# Substitutions in a minibinder against a stress responsive A/B barrel protein

The target is the Stress responsive A/B Barrel Domain protein from unclassified Candidatus Fermentibacteria.

Target sequence: MVRHVVMWKVRESGEPGAGPVNALRVKRALESLNGRIPGLKRLEVSVGRSSQPESSEIVLFSEFESMEALEGYREHPAHTAVLPIVRSVCSERRGVDYETD

Starting binder sequence: SPILRRLRRMRPIFFDFGENGEPGGGEEREEIDAEELLAALEQVAPVDEDMSDEELILLIIRNWPRIRRLRQ

Computed backbone of the complex, before any changes:
Amino acid sequence: MVRHVVMWKVRESGEPGAGPVNALRVKRALESLNGRIPGLKRLEVSVGRSSQPESSEIVLFSEFESMEALEGYREHPAHTAVLPIVRSVCSERRGVDYETD
Amino acid sequence: SPILRRLRRMRPIFFDFGENGEPGGGEEREEIDAEELLAALEQVAPVDEDMSDEELILLIIRNWPRIRRLRQ
């Protein structure tokens, strides 16, 4: 199994309450990939606060059958289609890929 | 240590970081060995031996910018 874990910060918005709504848009878009990506076993998105009080974060937890499946995901049209929403809502990205048994 | 053994089992570990930029693959990915990673992590955050592997990974990536700076 390969784990792909990503954390984003949510951009500051001028509109009150827009951050949580935008984070949910990203969650819905990413979780829609379940059942559409070859070798994707699990993809879950959590929305919440970072360890710093002035920012919100979005966490993607995903698990793939192999590193080959993860590389295919990165190039898959369904994944590419959701990237504009992620770019518009999110700023800093931190990612990690690692193998598990 | 138990934490070190868990990190060694997660190989290979690749990290990346980006701002406003391209999601993944746009920046060079970094590999770090488990001993260096644990030593750096312990300098920036408390590590609880009872945390799950998922909690440990979240602690690491939440602190990844600070960990990266210690490597420079």

All structures here are computed rather than measured, so every effect on binding is a prediction.

## 1. F14K+E54M+R62E

F14K+E54M+R62E leaves predicted affinity about level, and the starting design remains the running best. Binder K14 keeps the strand's backbone hydrogen bond to target D97, and M54 still rests against target F61. In helix 3, R62E turns a salt bridge with target E57 into a pairing of like charges. That bridge may be dispensable, unless the other substitutions offset its loss.

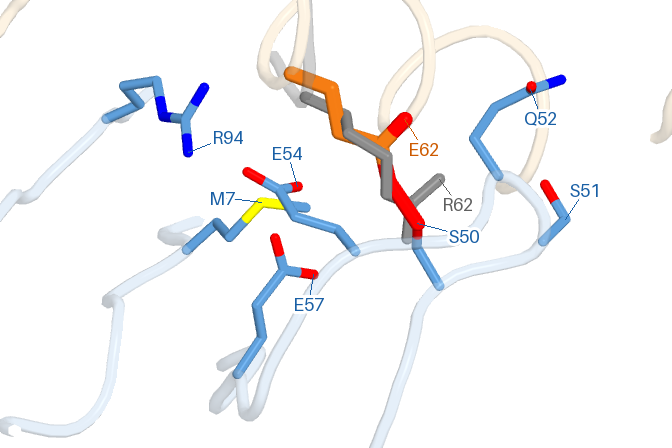
R62E near target M7, E57 and R94, with the old side chain gray, the new one orange and target residues blue. In every panel, a dashed line is a polar contact in that particular model; some don't hold up in repeat predictions, and the text doesn't count them.

## 2. R29K

R29K performs on par with the running best in silico and is not kept. Lysine preserves the positive charge in binder strand 2, still close to target R74, but loses the salt bridge to target D97. That bridge seems to contribute little.

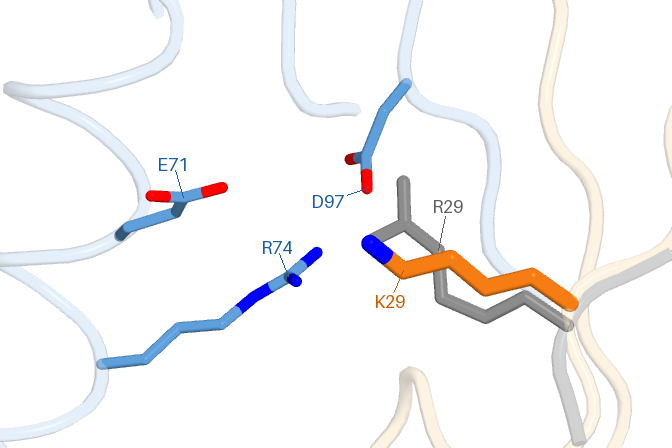
R29K beside target E71, R74 and D97.

## 3. M10T+P23I+R29E

With M10T+P23I+R29E, predicted affinity decreases, and the variant is dropped. In binder helix 1, the short threonine only grazes target Y98, where methionine packed. Binder E29 gives up the bridge to target D97, while loop residue I23 retains contact with target L83. Since R29K loses the same bridge harmlessly, weaker packing at position 10 is a plausible cause, though it is not isolated.

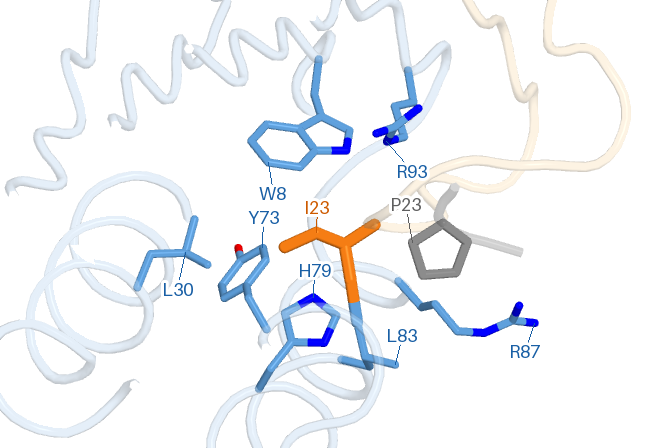
P23I among target W8, H79, L83 and R87.

## 4. N20V

N20V makes no clear difference to predicted affinity and is set aside. The binder's loop asparagine hardly reaches the target, whereas valine lies against target R87, C90 and S91 and adds backbone hydrogen bonds. Nearby, binder E22 and P23 lose their contacts with target R87 and L83, which may cancel the gain.

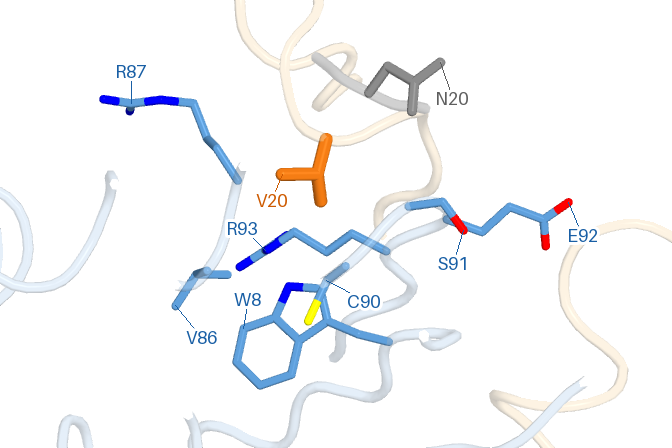
N20V near target R87, C90 and S91.

## 5. F15Y+L58I+P65V

F15Y+L58I+P65V roughly matches the running best in silico and is not adopted. On binder strand 1, tyrosine keeps an aromatic ring against target V96 and adds a hydrogen bond to target H4. In helix 3, I58 largely withdraws from target V59 and F61, and V65 loses target R94. Gains on the strand may balance losses on the helix.

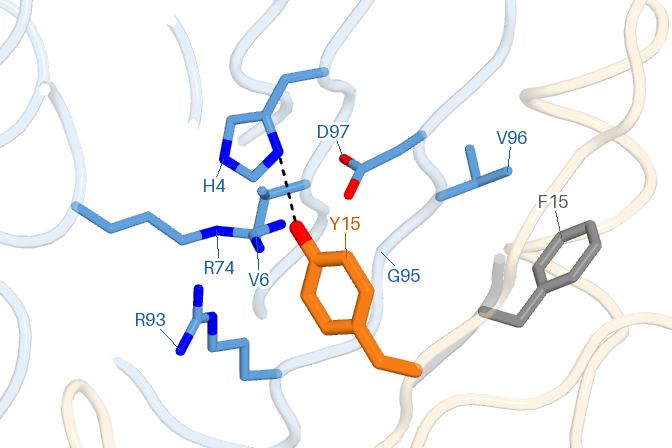
F15Y beside target H4, R93, G95 and V96.

## 6. F14V+D16Y+G18L

Predicted affinity holds steady with F14V+D16Y+G18L, so the running best stands. Binder Y16 exchanges a salt bridge with target R93 for packing along target R93 to V96 and a hydrogen bond to target H4. All three positions keep their backbone bonds to the target, as main-chain pairing can accommodate varied side chains.

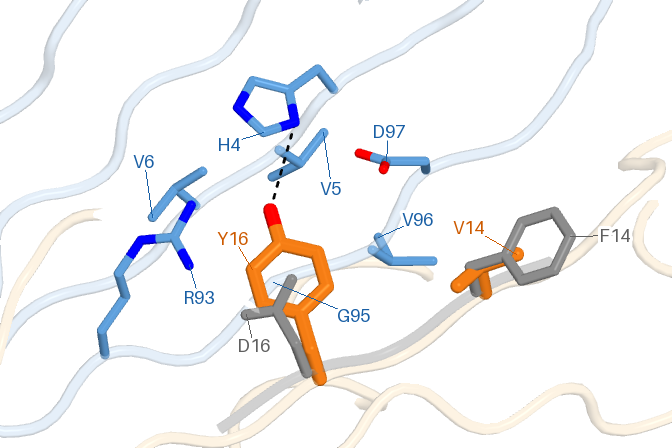
D16Y and F14V alongside target H4, R93, G95, V96 and D97.

## 7. M10Q+F17H+R62Y

M10Q+F17H+R62Y underperforms in silico and is discarded. Binder Q10 still meets target Y98, and loop residue H17 adds a hydrogen bond to target E92. Binder Y62 loses the bridge to target E57 but hydrogen-bonds to target S51. The contacts do not clearly explain the decline, though greater polarity at positions 10 and 17 could make their packing less favorable.

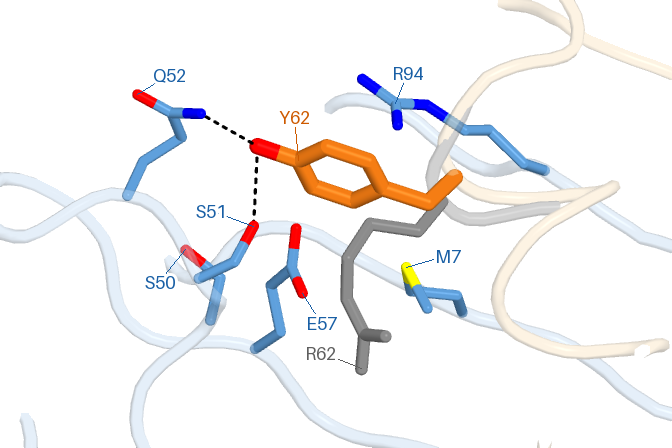
R62Y near target M7, S51, E57 and R94.

## 8. R9K

R9K is neutral for predicted affinity and is not retained. Arginine in binder helix 1 forms a salt bridge with target D101, while the shorter lysine merely brushes target E99. A bridge to the very end of a chain, which is often mobile, may be worth little.

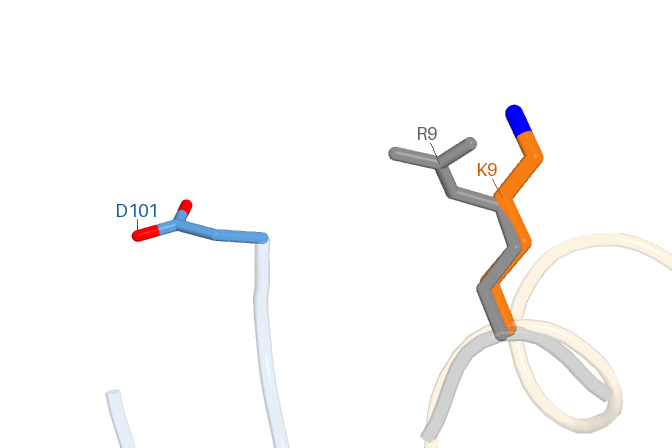
R9K near target D101.

## 9. M10Y+R62D+P65D

Predicted affinity decreases with M10Y+R62D+P65D, leaving the running best unchanged. Binder Y10 packs against target Y98 and T100. Each new aspartate in helix 3 meets both charges: D62 bridges to target R49 but sits near target E57, and D65 bridges to target R94 but sits near target E92. Position 62 also loses its packing against target M7. This variant cannot show which substitution is responsible.

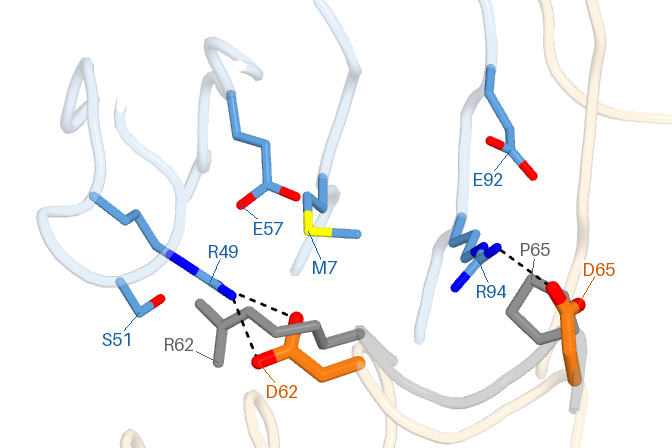
R62D and P65D among target M7, R49, E57, E92 and R94.

## 10. F14S

F14S comes out about even in silico and is not carried forward. Serine maintains the backbone hydrogen bond to target D97, suggesting that the starting design uses this position mainly for its main chain.

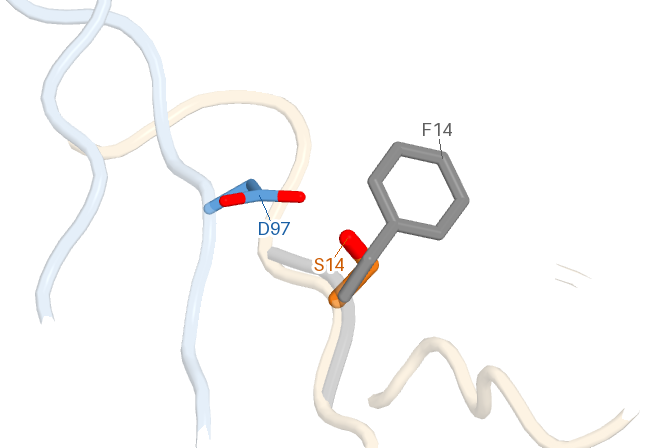
F14S beside target D97.

## 11. N63E

With N63E, predicted affinity is essentially unchanged, and the starting design stays. This helix 3 asparagine only skims target R94, and glutamate finds no stable partner, so the added charge probably lies too far out to matter.

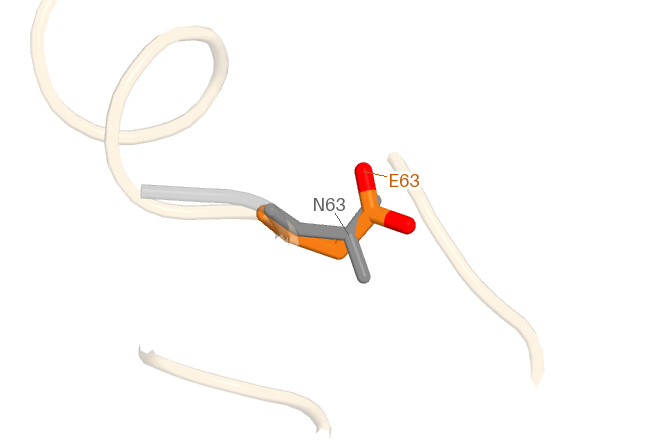
N63E, with no target residue near enough to draw.

## 12. P65D

P65D outperforms the starting design in silico and becomes the running best. Proline simply rests against target R94, whereas aspartate forms a salt bridge with it. Binder strand 1 also adjusts: F14 packs against target V96 and F15 against target H4 and V6, while F14 and D16 lose their backbone bonds and D16 its bridge to target R93.

Charge pairing and the new packing plausibly account for the gain. The decline in variant 9 therefore points to M10Y, R62D or their interplay with D65.

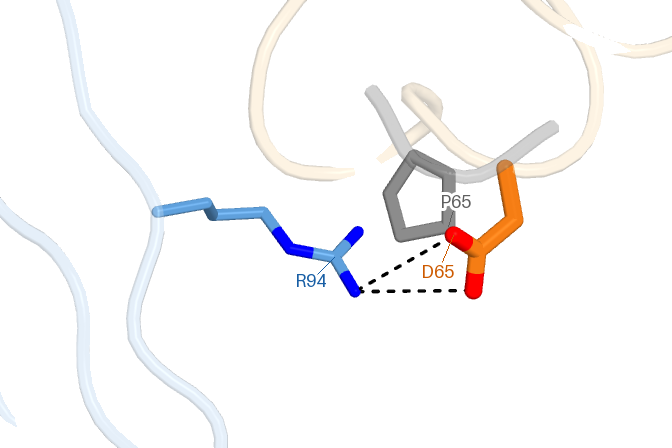
P65D beside target R94.

## 13. G18M+G21A+I61L

Predicted affinity increases with G18M+G21A+I61L, and all three join P65D in the running best. Binder loop residues M18 and A21 make no lasting target contact. In helix 3, L61 keeps target M7 and G95 but lets go of target V5, R94 and V96, while binder R62 gains packing against target M7 and E57. Replacing glycines may stiffen the loop, or leucine may seat the helix better, but neither effect is isolated.

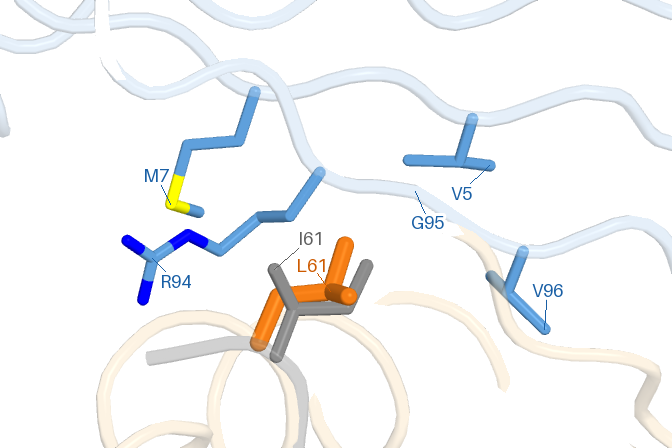
I61L among target V5, M7, R94, G95 and V96.

## 14. I13V+F15Q+L58A

I13V+F15Q+L58A underperforms by a wide margin in silico and is rejected. The variant cannot be placed reliably on the target, so its contacts are unknown. In the running best, binder I13 pairs through its backbone with target D97, F15 covers target H4, V6 and R93 to V96, and L58 touches target V59. A polar glutamine and two smaller side chains may together remove too much hydrophobic surface.

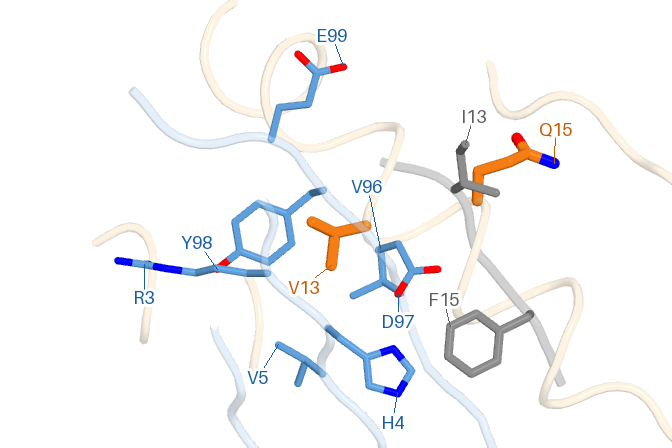
F15Q and I13V laid onto the earlier design's pose, near target H4, V96, D97 and Y98.

## 15. F14R

With F14R, predicted affinity decreases sharply, and phenylalanine stays. Binder F14 packs against target V96 in the running best. With arginine the binder shifts: position 14 takes over the backbone bond to target D97 from I13, and binder M10 and R11 lose their bonds to target E99.

The starting design tolerates serine here, and lysine or valine in combinations. The likely difference is that the strand has since rearranged and given F14 a hydrophobic role, so tolerance in one background need not transfer to another.

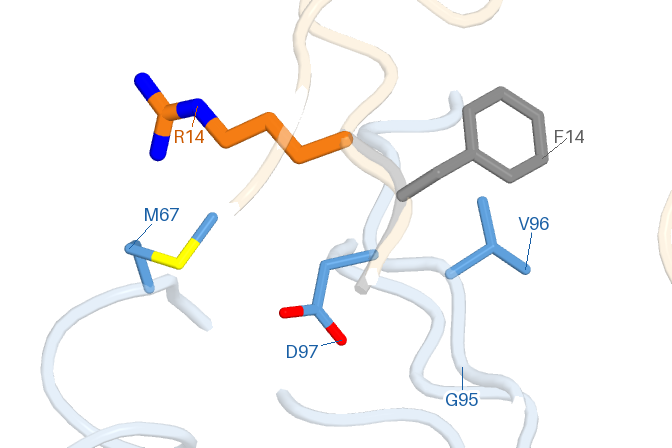
F14R near target M67, G95, V96 and D97.

## 16. F15L+F17Y+L58V

F15L+F17Y+L58V performs much like the running best in silico and is not kept. Binder L15 covers less surface but preserves the backbone bond to target G95, Y17 still leans on target R93, and V58 touches target F61 in place of V59. The contrast with variant 14 suggests that positions 15 and 58 can shrink somewhat if enough nonpolar bulk remains.

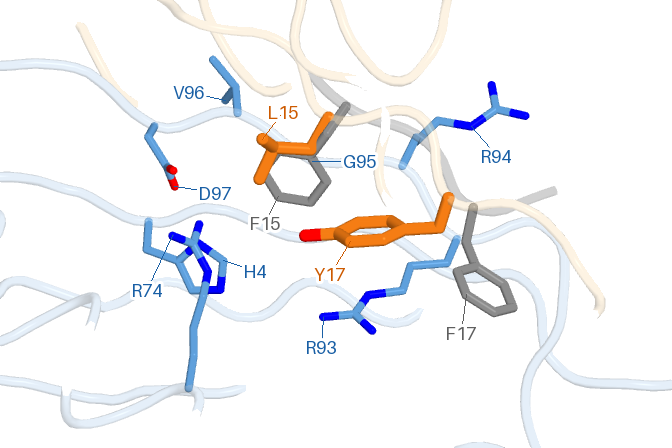
F15L and F17Y alongside target H4, R93, G95 and V96.

## 17. E19M+R29Q+L58F

E19M+R29Q+L58F underperforms in silico and is dropped. Binder M19 trades its loop salt bridge with target R11 for broad packing that includes target V86, R87 and C90. Binder Q29 disengages from target D97, and F58 reaches target V5 as well as V59. Lost charge pairing or a bulky ring at position 58 may outweigh the added packing, though the contacts leave this open.

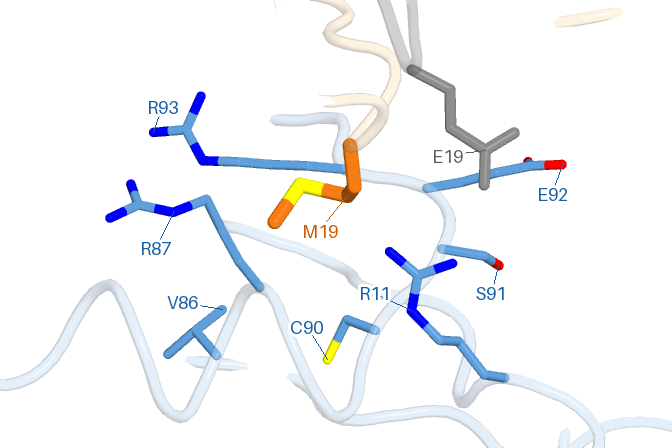
E19M near target R11, V86, R87 and C90, with the old binder laid onto the new pose.

## What the predictions favor

The overall best is variant 13, which carries G18M+G21A+I61L+P65D, outperforms the start in silico and has a confidently modelled interface.

Final sequence: SPILRRLRRMRPIFFDFMENAEPGGGEEREEIDAEELLAALEQVAPVDEDMSDEELILLILRNWDRIRRLRQ

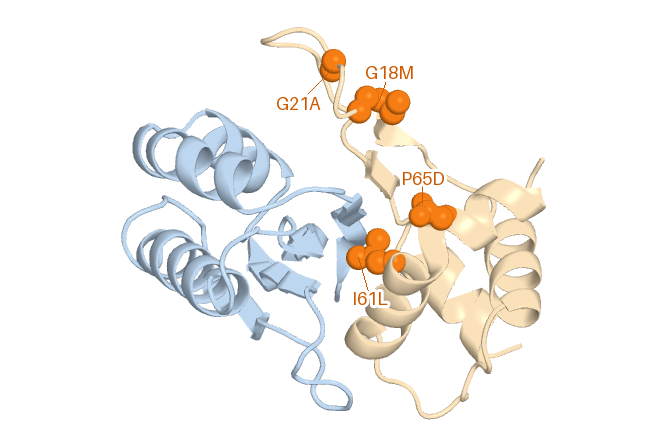
The final complex, with the target pale blue, the binder pale orange and side chains that differ from the start as orange spheres.

The predictions favor a binder that pairs its backbone along the target's strand, with binder M10, I13, F15 and F17 bonded to target E99, D97, G95 and R93. In this arrangement they favor phenylalanine at binder position 14, against target V96, and an aromatic residue or leucine at 15. Binder M10, against target Y98, seems worth keeping: every variant replacing it underperforms, although none replaces it alone.

On helix 3, the favored pattern is medium aliphatic side chains at binder positions 57, 58 and 61, covering target V5, V59 and M7, plus aspartate at 65 facing target R94. That aspartate is the only substitution shown to increase predicted affinity by itself.

The predictions argue against arginine at position 14 once the strand has rearranged and, less certainly, against a polar residue at 15 or a very small or bulky one at 58. Extra loop contacts alone bring no clear predicted gain.